Substitutions in a minibinder against a Telmatospirillum hemerythrin-like protein

The target was a hemerythrin-like domain-containing protein from Telmatospirillum.

Target sequence: MVIEWTDAYKIGIPGLDDDHKKLVDTVNHFFTQAEYGVDTRALGIILDQVVAQMEAHFQREETLLDRHDYLDRLGHTTRHQQVMQQLKRFIEPYKSGALLHDQTCDKAEFLSNLLIKHIIEDDQPFKSCLRTLV

Starting binder sequence: SAAAARALERLKRQLREFAEEVMPNGSDEDIFIFFAILKSMIAKLQEILSGKESEETVARLLREFNALADQFDRELAEFRRRQ

Modelled complex:
Amino acid sequence: MVIEWTDAYKIGIPGLDDDHKKLVDTVNHFFTQAEYGVDTRALGIILDQVVAQMEAHFQREETLLDRHDYLDRLGHTTRHQQVMQQLKRFIEPYKSGALLHDQTCDKAEFLSNLLIKHIIEDDQPFKSCLRTLV
Amino acid sequence: SAAAARALERLKRQLREFAEEVMPNGSDEDIFIFFAILKSMIAKLQEILSGKESEETVARLLREFNALADQFDRELAEFRRRQ
């Protein structure tokens, strides 16, 4: 499975678009290596990159929100924590060696949905409003 | 309601200011902060306009929306001074 990066996923903020593109590239690398039959420990190393990239992205956002005393920063931070918990639960079987071979499709779909839903699709109402007004 | 209509018009003006002044001229930090404020305002207005919330909840959402809109204006004033 491969996430196809398209201009439809861009929000027009270069730093955020770059962060999202990098995440998609790393997740696609995971999918390609999993399809080639690379062992679970090697796949776990790639997933560590996804975790590190996501964590750094969220920390950068939270630092900026705190600097500006953003009024809704608690809601933003709570959503970040939820995404990180879901991601860390996802990678644990790869790190512990508990992965069953017939679960690969479900695991790939989960990771794809997590990325698309919580990072890309959360911006959809904003993009819709912007297109209508601009 | 009249309050929701005024909120929508305020959002439209601020979205235009974002698109015309901030996106072309702002740093990534500037653009991110305004984007975060506008996203939260849109979500709150969508809840208000859903017709599914109590009058008490709508009133709270409008207060939060207006506080965010005020934050947008303060950030924009500071942004304009740096230009």

All structures and binding effects described here were computed from modelled interfaces, not measured.

The first variant changed Glu29 to Asp and Lys39 to Ala in binder helix 2. Glu29 had touched target Leu64, salt-bridged to Arg67 and hydrogen-bonded to His68, while Lys39 had paired with target Asp123 and rested on Phe126. Predicted binding was weaker, so the starting design remained the incumbent. No reliable complex emerged. Shortening both side chains may have disrupted two salt bridges.

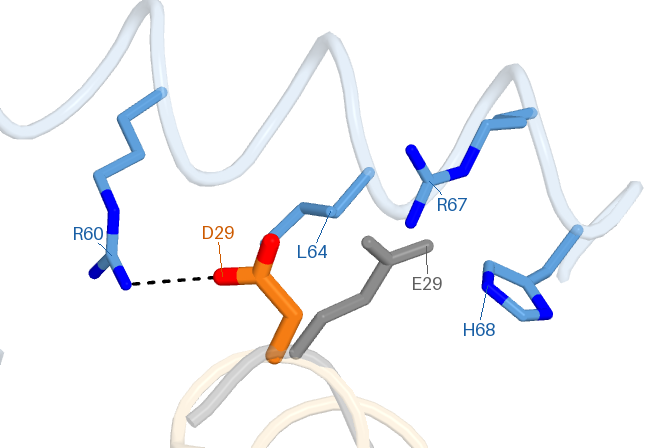
Binder Glu29 to Asp near target Arg60, Leu64, Arg67 and His68, with the old side chain gray, the new one orange and target residues blue. Here and below, any dashes link polar atoms that lie close in one sampled model; the text goes by what most predictions agree on, which may be fewer bonds.

The next variant combined Phe18 to Ile in helix 1 with Asp28 to Phe, Glu29 to Val and Lys39 to His in helix 2. Phe18 had touched target Phe126, Asp28 had hydrogen-bonded to the target Gly15 backbone, and the other two had supplied the salt bridges. The modelled interaction got much weaker. The binder's placement was uncertain, though removing both charge pairs plausibly contributed.

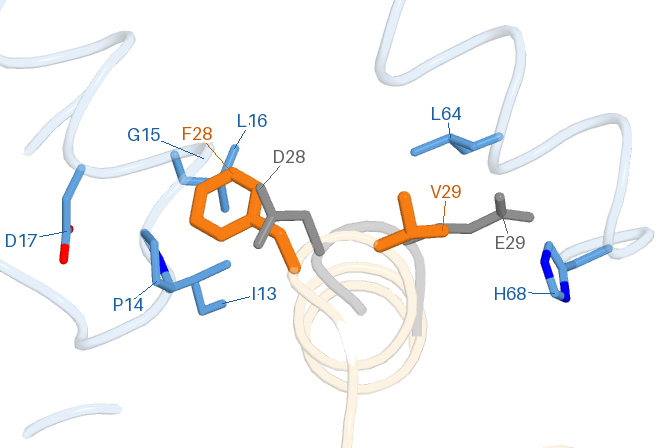
Binder Asp28 to Phe and Glu29 to Val, overlaid on the incumbent's pose near target Gly15, Leu64 and His68.

Phe32 to Leu and Ile33 to Tyr altered neighbors in helix 2. Phe32 had sat among target Leu16, Glu61, Leu64 and Leu65, and Ile33 against target Leu64, Leu65 and His68. The pair was predicted to weaken binding sharply, and gave no dependable pose. Shrinking one side chain while enlarging the other may have spoiled the fit to this leucine-rich surface.

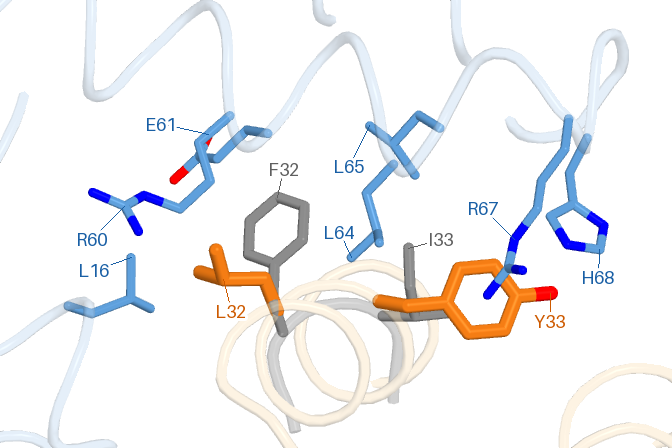
Binder Phe32 to Leu and Ile33 to Tyr beside target Leu16, Leu64, Leu65 and His68.

Arg16 to Phe replaced a helix 1 residue that only grazed target Leu133. It was predicted to be neutral and was not kept. The ring also made only glancing contact, and elsewhere binder Glu75 stopped resting on target His68. Position 16 was probably too peripheral for its chemistry to matter much.

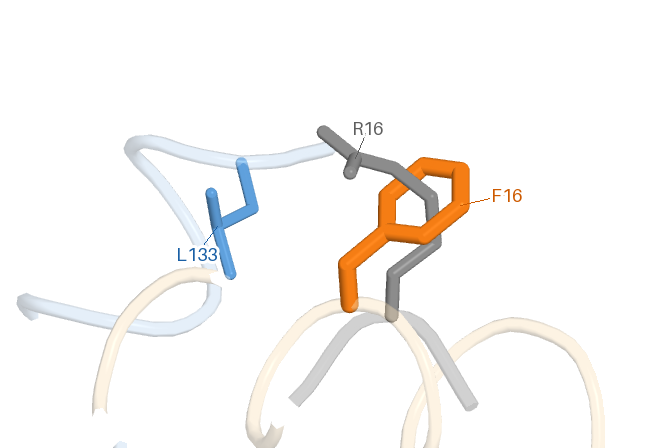
Binder Arg16 to Phe beside target Leu133.

Leu15 to Phe in helix 1 came with Phe35 to Trp in helix 2. Leu15 had touched target Phe126 and Leu133, while Phe35 had reached target Ile11, Ile13, Leu16, Asp123 and Phe126. Predicted binding was weaker. The variant could not be placed reliably, so crowding by two larger side chains around target Phe126 was only a possible explanation.

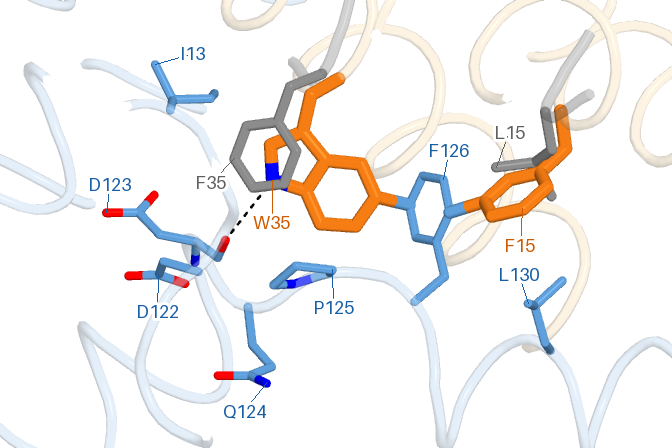
Binder Phe35 to Trp and Leu15 to Phe near target Ile13, Asp123, Phe126 and Leu130.

Met23 to Gln changed a loop residue lying against target Gly12, and Asp28 to Met changed the hydrogen-bond partner of target Gly15. The modelled interaction was essentially unchanged, and the incumbent stayed. Gln23 found no steady partner, but Met28 rested on target Gly15 and binder Leu15 gained contact with target Leu130. The new packing may have offset the losses.

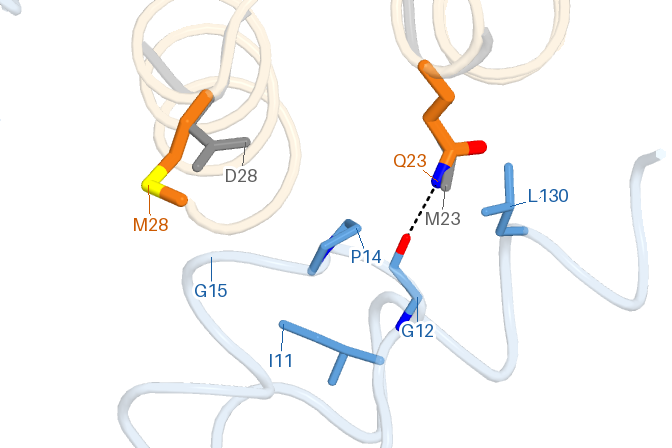
Binder Asp28 to Met and Met23 to Gln near target Gly12, Pro14 and Gly15.

Asp28 to Asn, again beside target Gly15, was paired with Gln71 to Arg in helix 3. Gln71 had hydrogen-bonded to the target backbone at His68, Asp69 and Leu71. Predicted binding was far weaker, with no well-defined complex. Arginine may have been too long to reproduce those backbone bonds, although its effect was not separated from that of Asn28.

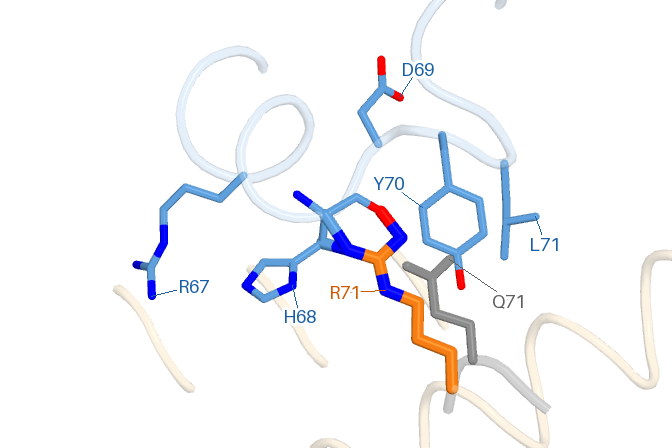
Binder Gln71 to Arg beside target His68, Asp69, Tyr70 and Leu71.

Phe35 to Met replaced the helix 2 ring lodged among target Ile11, Ile13, Leu16, Asp123 and Phe126. This substitution was predicted to strengthen binding, and the variant became the incumbent. Met35 kept steady contact only with target Phe126, so the contacts alone did not explain the gain. A slimmer, flexible hydrophobic side chain may have let the helix settle with less strain.

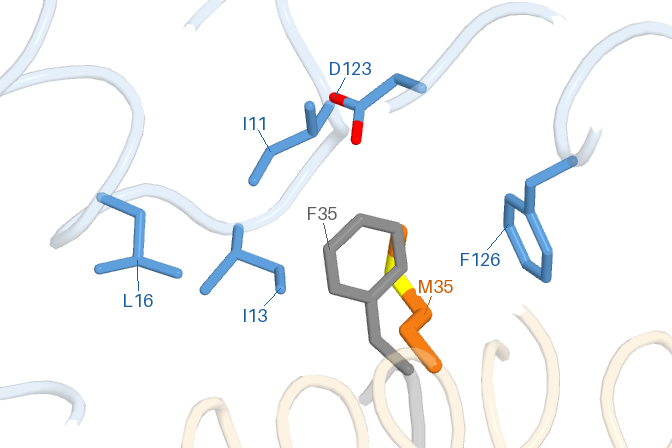
Binder Phe35 to Met among target Ile11, Ile13, Leu16, Asp123 and Phe126.

On the Met35 background, Gln71 to Glu altered the amide bonded to the backbone of target His68, Asp69 and Leu71. It was predicted to be strongly deleterious. Glu71 touched target Tyr70 and Leu71 but kept only the backbone bond to Leu71. New packing by binder Met35 and Leu68 did not compensate. Glutamate resembles glutamine in shape but cannot donate hydrogen bonds to backbone carbonyls, and its charge probably sat poorly near target Asp69 and Asp72.

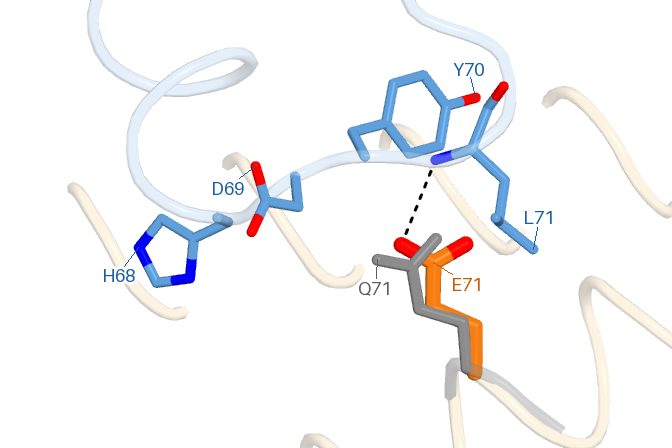
Binder Gln71 to Glu beside target His68, Asp69, Tyr70 and Leu71.

Ile33 to Val took a methyl group from the helix 2 residue touching target Leu64, Leu65 and His68. The modelled interaction got weaker. Val33 reached only target His68, suggesting that it was too short to fill the space as isoleucine had.

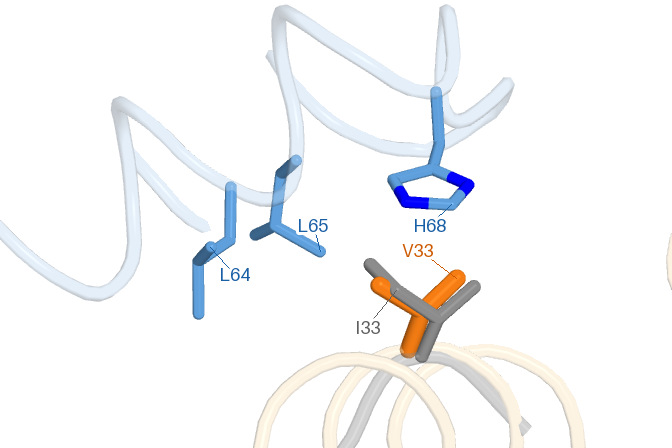
Binder Ile33 to Val beside target Leu64, Leu65 and His68.

Another variant carried Leu15 to Lys and Phe18 to Asn in helix 1, with Leu38 to Pro and Lys44 to Ser in helix 2. The first three had all leaned on target Phe126, while Lys44 had merely brushed target Asp72. Predicted binding was much weaker, and no trustworthy pose resulted. The polar replacements probably eroded the hydrophobic cluster, and proline may have distorted the helix.

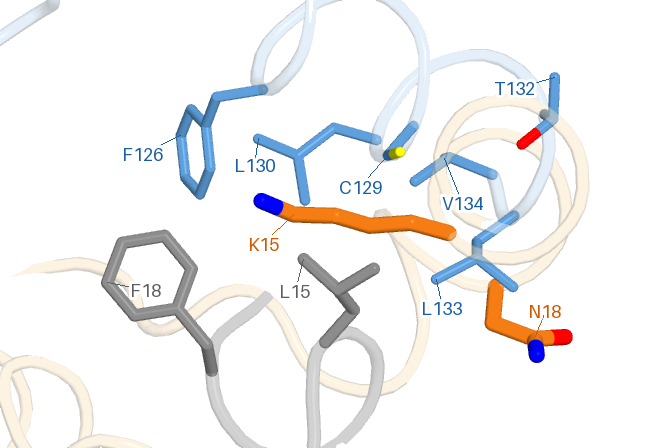
Binder Leu15 to Lys and Phe18 to Asn, overlaid on the incumbent's pose near target Phe126, Leu130 and Leu133.

Lys12 to Gln, Ile33 to Gln, Ser40 to Ala and Ala67 to Leu spanned all three helices. Lys12 had touched target Leu133, and Ile33 the target patch of Leu64, Leu65 and His68. Ser40 had hydrogen-bonded to target Asp72, while Ala67 had skimmed target Leu71. Together they were predicted to weaken binding greatly. The geometry was unresolved, but a polar amide facing the leucines was one plausible cause.

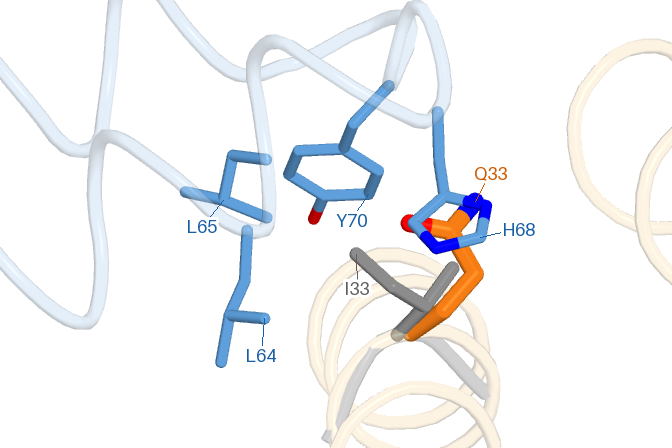
Binder Ile33 to Gln near target Leu64, Leu65, His68 and Tyr70.

Asp28 to Glu and Ala36 to Val enlarged two helix 2 residues. In the incumbent, Asp28 had touched target Ile13, and Ala36 had met target Tyr70 through packing and a backbone hydrogen bond. The modelled interaction got stronger, and both substitutions were carried forward. Glu28 lay along target Ile13 and Pro14 and bonded to the Gly15 backbone, while Val36 touched target Leu65 and Tyr70. Binder Met35 also gained contact with target Ile11 and Ile13. The added reach and packing apparently outweighed lost hydrogen bonds to target Tyr70 and Asp72, though neither substitution could be credited alone.

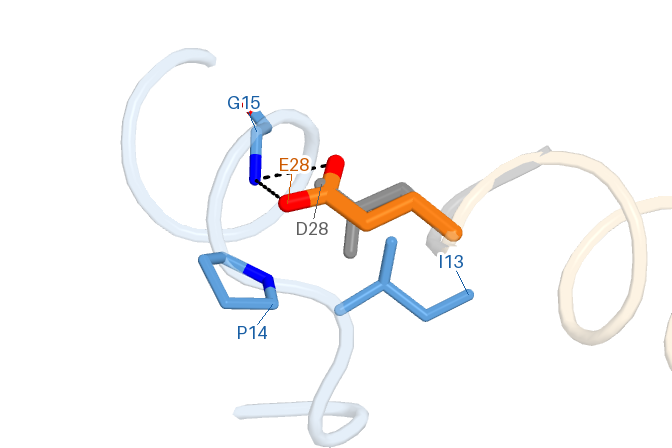
Binder Asp28 to Glu beside target Ile13, Pro14 and Gly15.

Lys39 to Leu and Ile42 to Val lay further along helix 2. Lys39 had salt-bridged to target Asp123 and touched Phe126, and Ile42 had contacted target Phe126 and Cys129. The combination was predicted to be strongly deleterious. Leu39 rested on target Pro125 and Phe126, while Val42 retained only target Cys129. Losing the salt bridge was a likely cost, consistent with the earlier variants lacking Lys39, but reduced packing at position 42 could also have mattered.

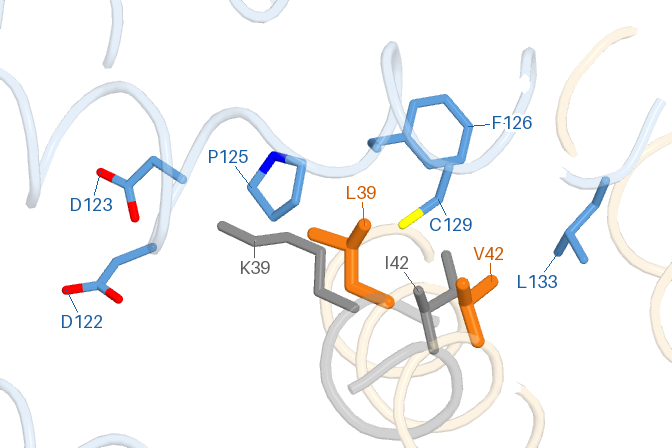
Binder Lys39 to Leu and Ile42 to Val near target Asp123, Pro125, Phe126 and Cys129.

Ile33 to Leu moved the branch point of the side chain facing target Leu64, Leu65 and His68. Predicted binding was weaker. Leu33 touched only target His68, which in turn lost packing from binder Glu29 and a hydrogen bond from binder Glu75. Bonds to target Tyr70 and Asp72 returned without making up the difference. Since leucine matches isoleucine in size, shape seemed to matter here as well.

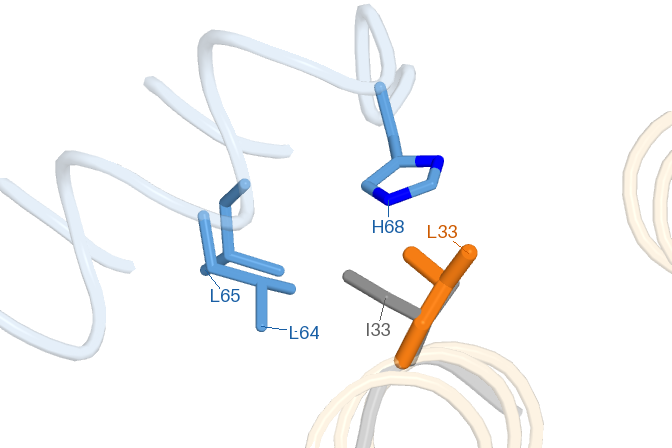
Binder Ile33 to Leu beside target Leu64, Leu65 and His68.

Phe32 to Lys, Met35 to Val and Ile42 to Phe in helix 2 accompanied Gln71 to Met in helix 3. Phe32 had covered the target's leucine patch, Met35 and Ile42 had flanked target Phe126, and Gln71 had bonded to the target backbone around Asp69. The modelled interaction got far weaker, leaving no credible arrangement to inspect. Placing a charge among leucines and removing the amide were both plausible penalties.

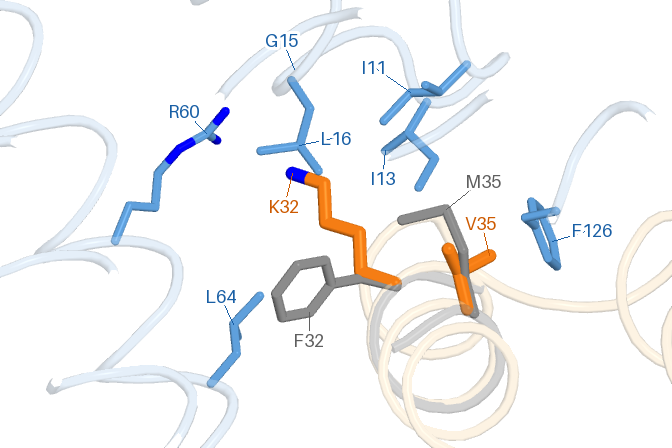
Binder Phe32 to Lys and Met35 to Val, overlaid on the incumbent's pose near target Ile11, Ile13, Leu16, Leu64 and Phe126.

Met35 to Phe restored the original ring where methionine now touched target Ile11, Ile13 and Phe126. It was predicted to weaken binding. Phe35 contacted target Ile11 and Phe126 but not Ile13. Binder Phe18 lost target Leu130, while binder Ile42 gained target Pro125. Methionine was thus favored on two backgrounds, perhaps because it adapted to the site more easily than a rigid ring.

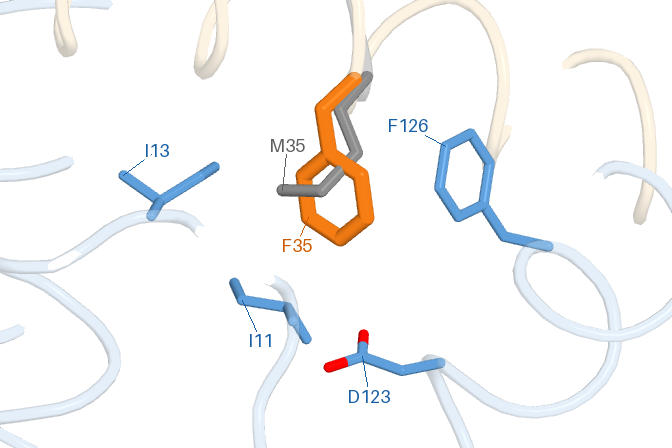
Binder Met35 to Phe near target Ile11, Ile13, Asp123 and Phe126.

Ile31 to Gln, Phe34 to His and Gln46 to Met in helix 2 were combined with Glu75 to Lys in helix 3. Ile31 had touched target Ile13, Phe34 had lacked a steady partner, Gln46 had grazed target Pro125, and Glu75 had contacted and hydrogen-bonded to target His68. The set was predicted to be beneficial and entered the incumbent. Gln31 still touched target Ile13, His34 remained unengaged, and Met46 settled against target Pro125. Lys75 kept the contacts with target His68 and added a bond to its backbone. Elsewhere, binder Met23 regained target Gly12, Ile33 lost target Leu65, and Gln71 lost its bond to target His68. The new Met46 and Lys75 contacts may have helped, but neither was tested alone.

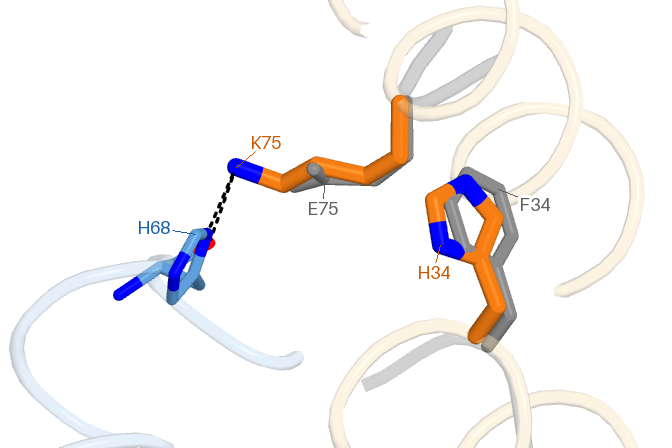
Binder Glu75 to Lys and Phe34 to His, shown with target His68.

Glu28 to Asp and Val36 to Ala in helix 2 came with Arg60 to Ala and Leu68 to Glu in helix 3. Glu28 had engaged target Ile13, Pro14 and Gly15, and Val36 target Leu65 and Tyr70. Binder Arg60 had made no steady contact, and Leu68 had only brushed target Tyr70 and Leu71. Predicted binding was much weaker. Asp28 kept just the bond to target Gly15, Ala36 bonded to target Tyr70 but missed Leu65, and Glu68 approached target Asp72. Thinner packing and repulsion between the acids probably contributed.

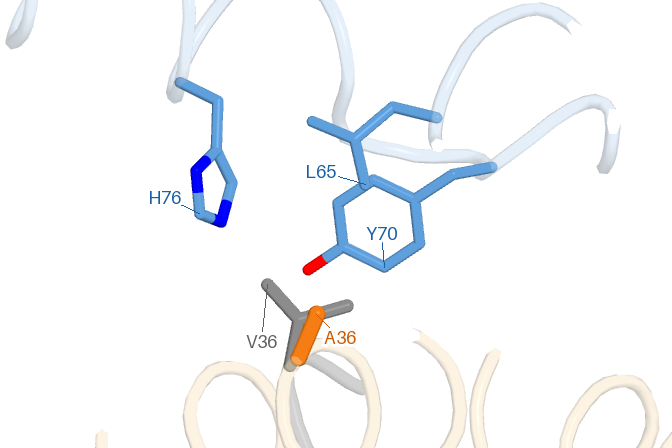
Binder Val36 to Ala near target Leu65, Tyr70 and His76.

The best design overall carried Asp28 to Glu, Ile31 to Gln, Phe34 to His, Phe35 to Met, Ala36 to Val, Gln46 to Met and Glu75 to Lys. Its predicted binding was far stronger than that of the starting design, and its interface was modelled with confidence.

Final binder sequence: SAAAARALERLKRQLREFAEEVMPNGSEEDQFIHMVILKSMIAKLMEILSGKESEETVARLLREFNALADQFDRKLAEFRRRQ

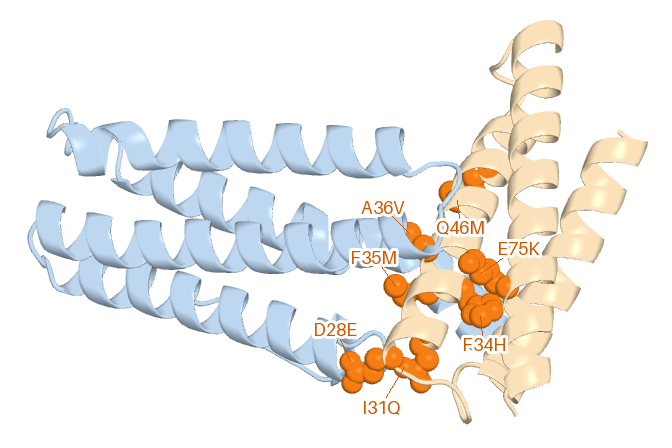
The final complex, with the target pale blue, the binder pale orange and side chains that differ from the start as orange spheres.

The predictions favored a closely fitted hydrophobic face on binder helix 2: Phe32 on target Leu16, Leu64 and Leu65, Val36 and Ile37 on target Tyr70, and Met35, Leu38 and Ile42 around target Phe126, joined there by Leu15 and Phe18 from helix 1. Single substitutions gave the clearest preferences, which were flexible methionine over phenylalanine at binder position 35, isoleucine over valine or leucine at 33, and the glutamine amide over glutamate at 71, facing the target backbone.

Around that face, the predictions favored long polar side chains, with binder Glu29 and Lys39 pairing with target Arg67 and Asp123, and binder Glu28 and Lys75 reaching the backbone of target Gly15 and His68. These preferences, like that for binder Met46 on target Pro125, rested on combined substitutions and were less certain. The predictions disfavored variants that removed the salt bridges, put charges or proline into the hydrophobic clusters, or introduced larger aromatics at binder positions 15, 33, 35 or 42.